User: The target is an ADP-ribosyltransferase: MAVRFFHGGVPGLRPGDLIRPGHERNHHDGCPWCEARARGEAHEGMDGPSQRTDRVYATPNRLYAKHYASLFGRGDLYRVEPVGEVDRSTEDTIETWCAPALRVIAAVDRAVLLTRSERRRLLREWGDADRAAGVTAHG
The starting minibinder is: SEVKRLIKEAIEASKDPNIKFLLEQLHEAPLDNDEDREYLIQYTKFIIYTIKKKGYLTKSDMEVIKLLARTLAALYAM

Model: Every complex discussed here is modeled, so structures and binding outcomes alike are predictions rather than measurements.

User: What does Y56->F do in the binder?

Model: Predicted affinity is about the same, so the starting design remains the template. This loop tyrosine rests against target C31, whereas phenylalanine meets target H23 and H28. The hydroxyl appears dispensable.

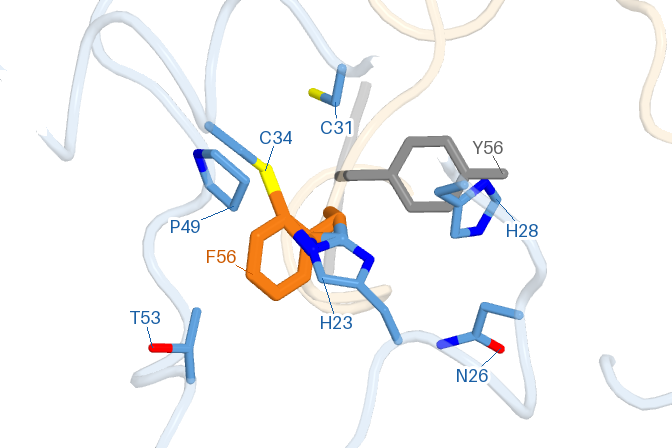
Y56->F near target H23, H28 and C31, with the old side chain gray, the new one orange and target residues blue. Dashes in these pictures mark polar contacts in a single prediction; only those that persist from model to model count as bonds in the text.

User: And F46->I?

Model: That design comes out behind in the prediction. From helix 3, binder F46 nestles among target H67, L122, L123 and W126. The isoleucine design cannot be placed reliably, but a smaller, branched side chain probably fills that space less well.

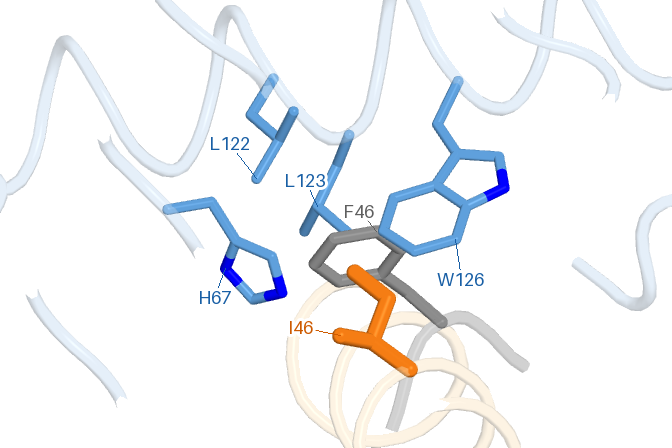
F46->I among target H67, L122, L123 and W126.

User: What about L22->T?

Model: Predicted affinity decreases. Binder L22, in helix 2, makes a hydrophobic contact with target L71. Shorter, more polar threonine may weaken it, though the modeled arrangement is uncertain.

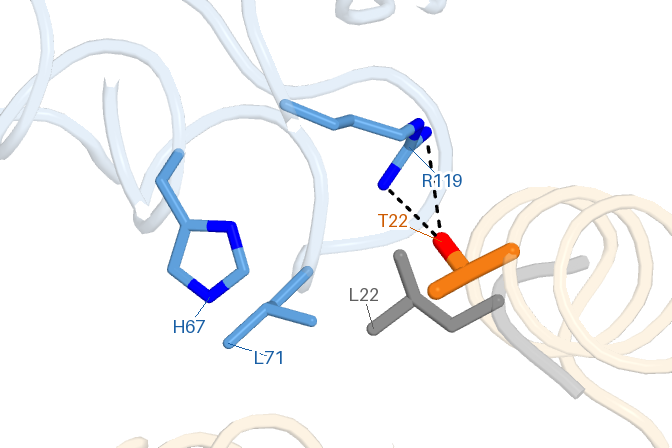
L22->T beside target H67, L71 and R119.

User: How does Y39->H fare?

Model: It is disfavored by the calculation. The helix 3 tyrosine lies against target R120 and L123. Histidine's smaller ring might cover them less well, but there is no dependable model of its contacts.

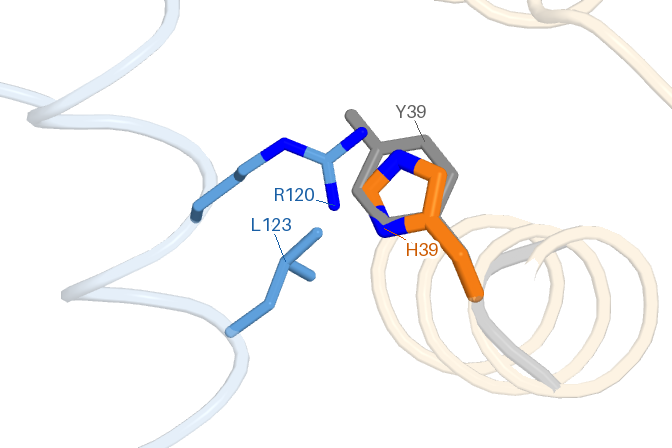
Y39->H, overlaid on the earlier design's pose, near target R120 and L123.

User: What happens with F21->R?

Model: Predicted affinity increases, and this design becomes the template. In helix 2, phenylalanine touches target L113 and R119. Arginine keeps the L113 contact and donates a hydrogen bond to the backbone of target S70. Its long stem and polar tip seem to suit this mixed surface.

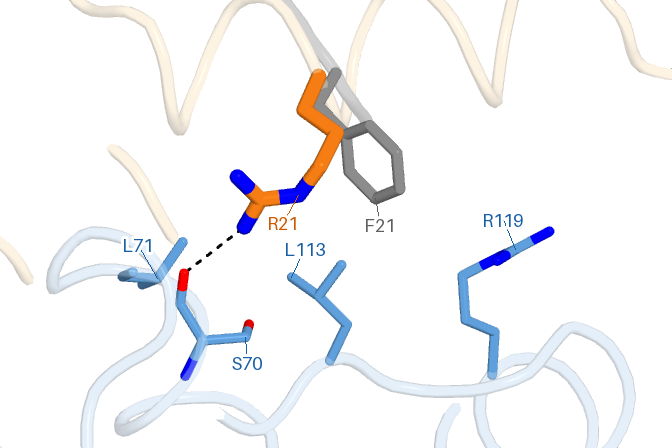
F21->R with target S70, L113 and R119.

User: And K52->L?

Model: The calculation disfavors it. Binder K52, in helix 3, forms a backbone-to-backbone hydrogen bond with target S50. Leucine could in principle do the same, and its design has no clear placement, so the contacts leave this result unexplained.

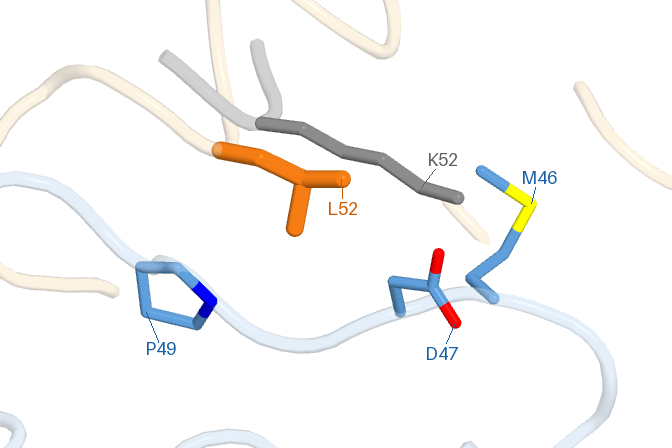
K52->L near target M46, D47 and P49.

User: What does Y49->H do?

Model: It comes out roughly level in the prediction, and the template keeps Y49. This helix 3 tyrosine hydrogen-bonds to target Y64, D92 and the E91 backbone, and leans on W126. Histidine bonds to target Y64 and Y68 and touches D92, so one polar network may stand in for another.

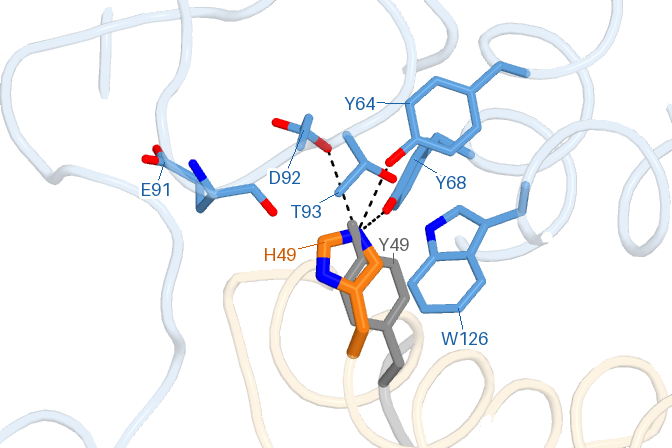
Y49->H among target Y64, Y68, E91, D92 and W126.

User: And Y49->L?

Model: Predicted affinity is lower. Leucine only grazes the surrounding target residues, and binder Y39 loses contact with target R120. Unlike tyrosine or histidine, leucine has neither an aromatic ring nor a hydrogen-bonding side chain, and either could matter.

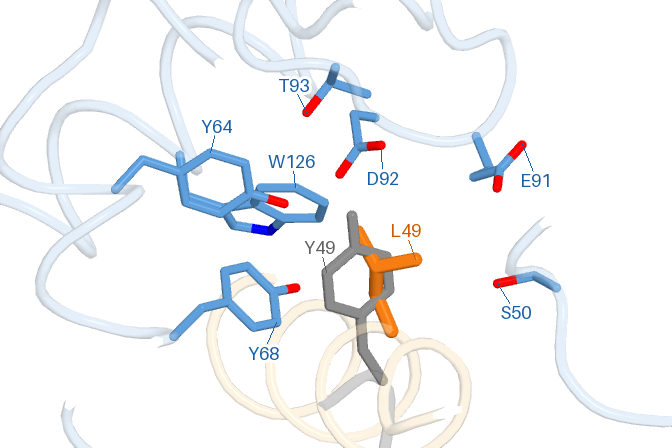
Y49->L among target Y64, Y68, E91, D92 and W126.

User: How about N18->M?

Model: This mutation falls behind in the prediction. In helix 2, asparagine hydrogen-bonds to the backbone of target L71 and G73. Methionine lies against target L71 and F72 without those bonds, and hydrophobic contact apparently does not make up for them.

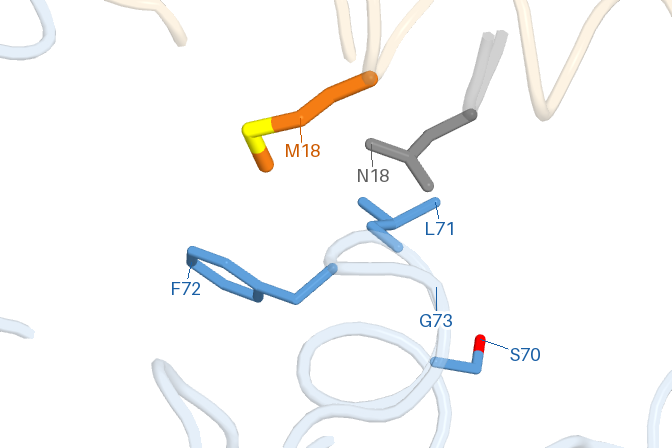
N18->M beside target L71, F72 and G73.

User: What follows from T50->R?

Model: Predicted affinity decreases sharply. Binder T50, in helix 3, hydrogen-bonds to target H67 and fits against H67 and L71. Arginine is plausibly too bulky for that spot, although modeling gives no trustworthy complex.

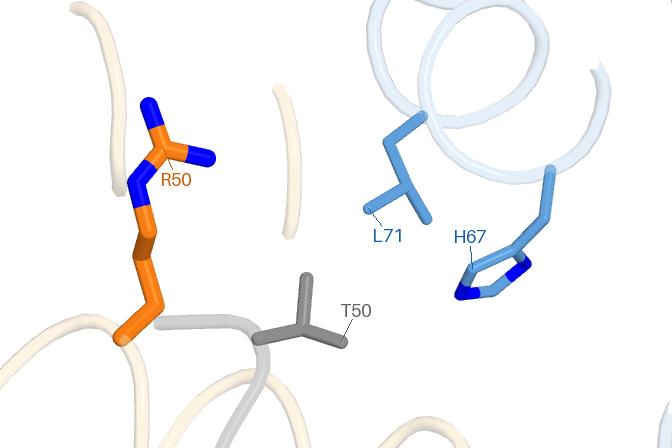
T50->R with target H67 and L71.

User: And A69->R?

Model: It comes out ahead in the prediction and joins R21 in the template. The helix 4 alanine makes no consistent target contact, while arginine reaches the backbone of target G139 with a hydrogen bond. The extra length probably extends the interface.

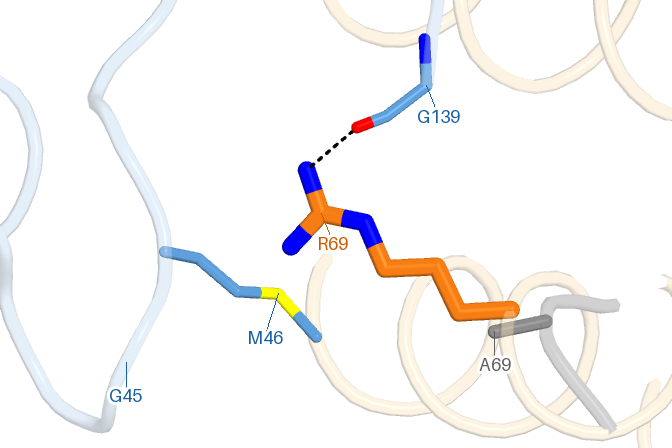
A69->R near target G45, M46 and G139.

User: What about N18->A?

Model: The design is disfavored by the calculation. Alanine still touches target L71 but gives up the hydrogen bonds to the L71 and G73 backbone. Together with the methionine result, this suggests that asparagine's amide is what counts.

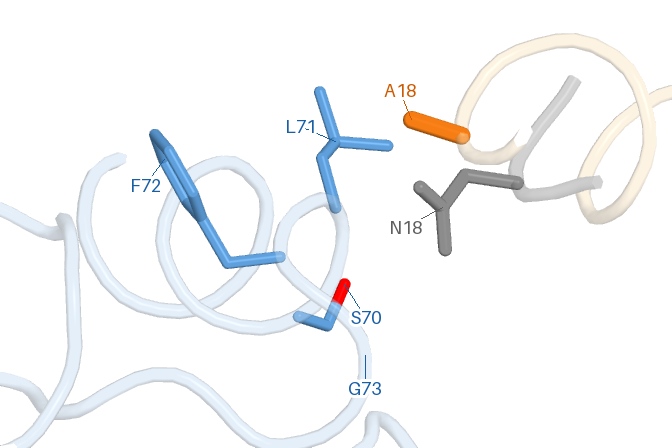
N18->A beside target L71, F72 and G73.

User: How does K53->L compare?

Model: Its predicted affinity is lower. The helix 3 lysine lies along target Y68 and forms a salt bridge with D92. Leucine keeps a backbone hydrogen bond to target Q51 and touches S50, but loses the Y68 and D92 contacts. The missing charge pair is a likely cause.

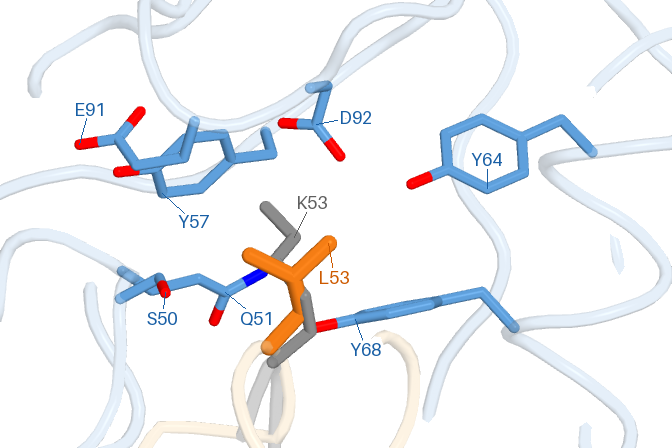
K53->L with target S50, Q51, Y68 and D92.

User: And F46->D?

Model: It comes out far behind in the prediction. No reliable arrangement emerges, but replacing the ring with a short, charged side chain is probably costly beside the hydrophobic target residues L122, L123 and W126.

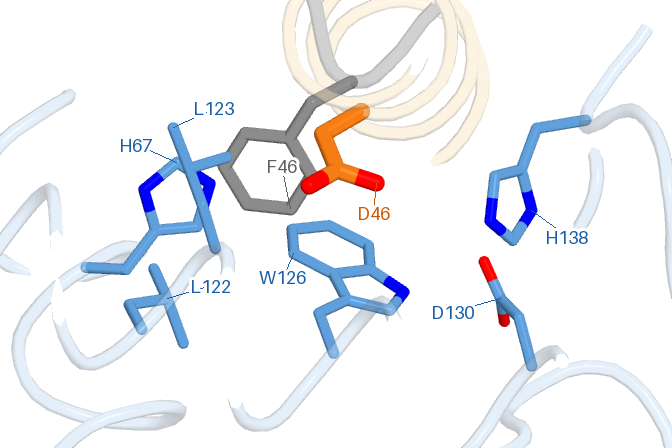
F46->D among target H67, L122, L123 and W126.

User: What about F46->Y?

Model: The calculation strongly disfavors it. Tyrosine retains phenylalanine's contacts and adds hydrogen bonds to target H67 and R119. Elsewhere, binder R21, Q25 and K45 lose their packing against target L113, R119 and W126, respectively. Accommodating the hydroxyl may unsettle these neighbors, so added hydrogen bonds need not mean higher predicted affinity.

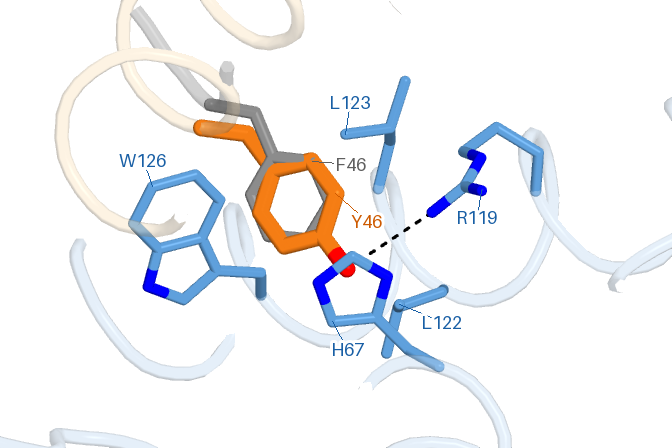
F46->Y with target H67, R119, L122, L123 and W126.

User: What does Q25->E do?

Model: Predicted affinity is much higher, and the mutation enters the template. In helix 2, glutamine hydrogen-bonds to target R119, whereas similarly sized glutamate forms a salt bridge with it. Binder Y43 also gains a hydrogen bond to that arginine. The complementary charge probably drives the gain and may hold R119 in place.

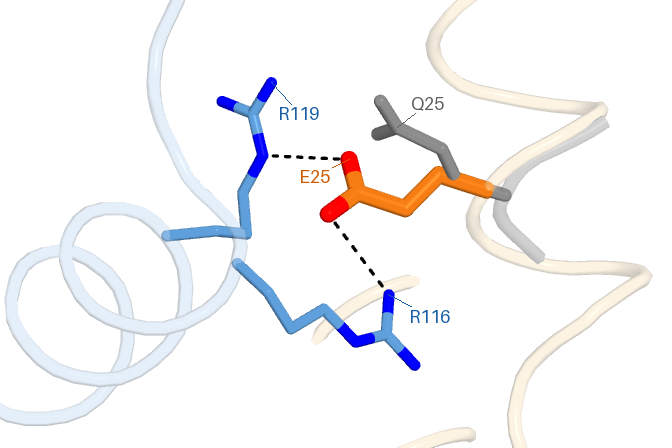
Q25->E near target R116 and R119.

User: How does Y49->H fare on this template?

Model: Here predicted affinity decreases. Histidine bonds to target Y64 and Y68 and touches W126, but lacks tyrosine's bonds to D92 and the E91 backbone. In this template, tyrosine also touches target H138, which might explain why histidine no longer matches it.

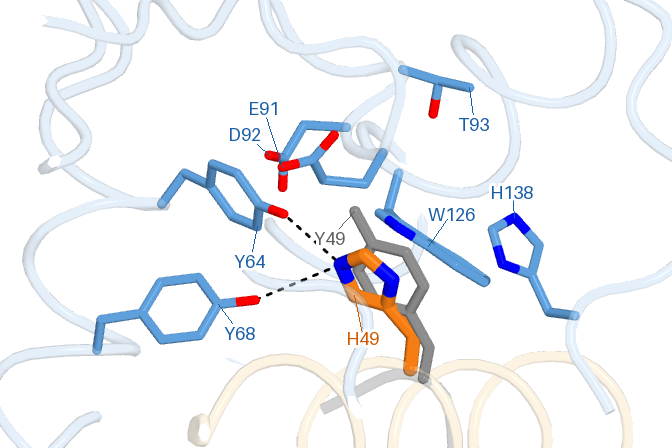
Y49->H among target Y64, Y68, D92, W126 and H138.

User: And Y43->F?

Model: Predicted affinity is essentially unchanged, so Y43 stays. Either ring, on helix 3, sits against target R119 and L123. Phenylalanine loses the hydrogen bond to R119, while binder E25 and I48 gain packing against target R119 and G139, respectively. The bond may contribute little, or these contacts may offset its loss.

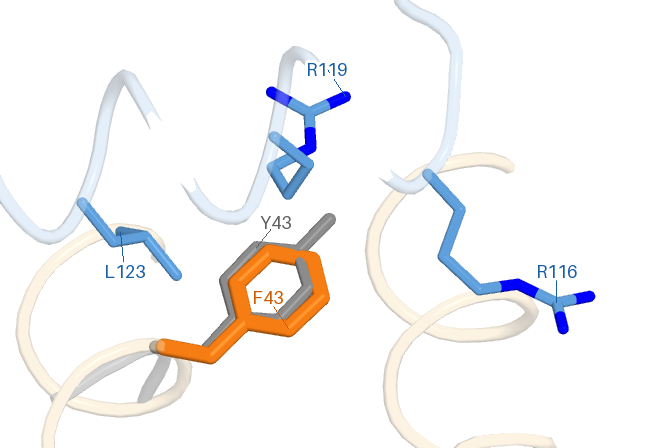
Y43->F beside target R116, R119 and L123.

User: Which design ranks highest overall?

Model: The one carrying F21->R + Q25->E + A69->R, which comes out far ahead of the start in the prediction and has a confidently modeled interface: SEVKRLIKEAIEASKDPNIKRLLEELHEAPLDNDEDREYLIQYTKFIIYTIKKKGYLTKSDMEVIKLLRRTLAALYAM

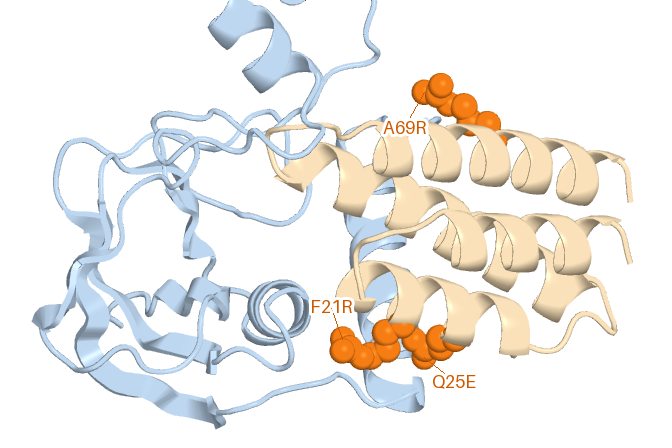
The whole complex, with the target pale blue, the binder pale orange and the side chains of F21->R + Q25->E + A69->R as orange spheres.

User: What does this target want from a binder?

Model: The predictions favor a core on binder helix 3: phenylalanine at 46 against target H67, L122, L123 and W126, a compact threonine at 50, tyrosines at 39 and 49, and a lysine at 53 to pair with target D92. On helix 2, they favor an amide at 18 and arginine at 21 for the target backbone, leucine at 22, and especially a negative charge at 25 facing target R119. On helix 4, arginine at 69 adds reach to target G139.

Binder positions 43 and 56 accept either tyrosine or phenylalanine. The calculations disfavor shrinking, charging or hydroxylating the side chain at 46, placing bulky arginine at 50, and putting aliphatic side chains at 18, 49, 52 or 53.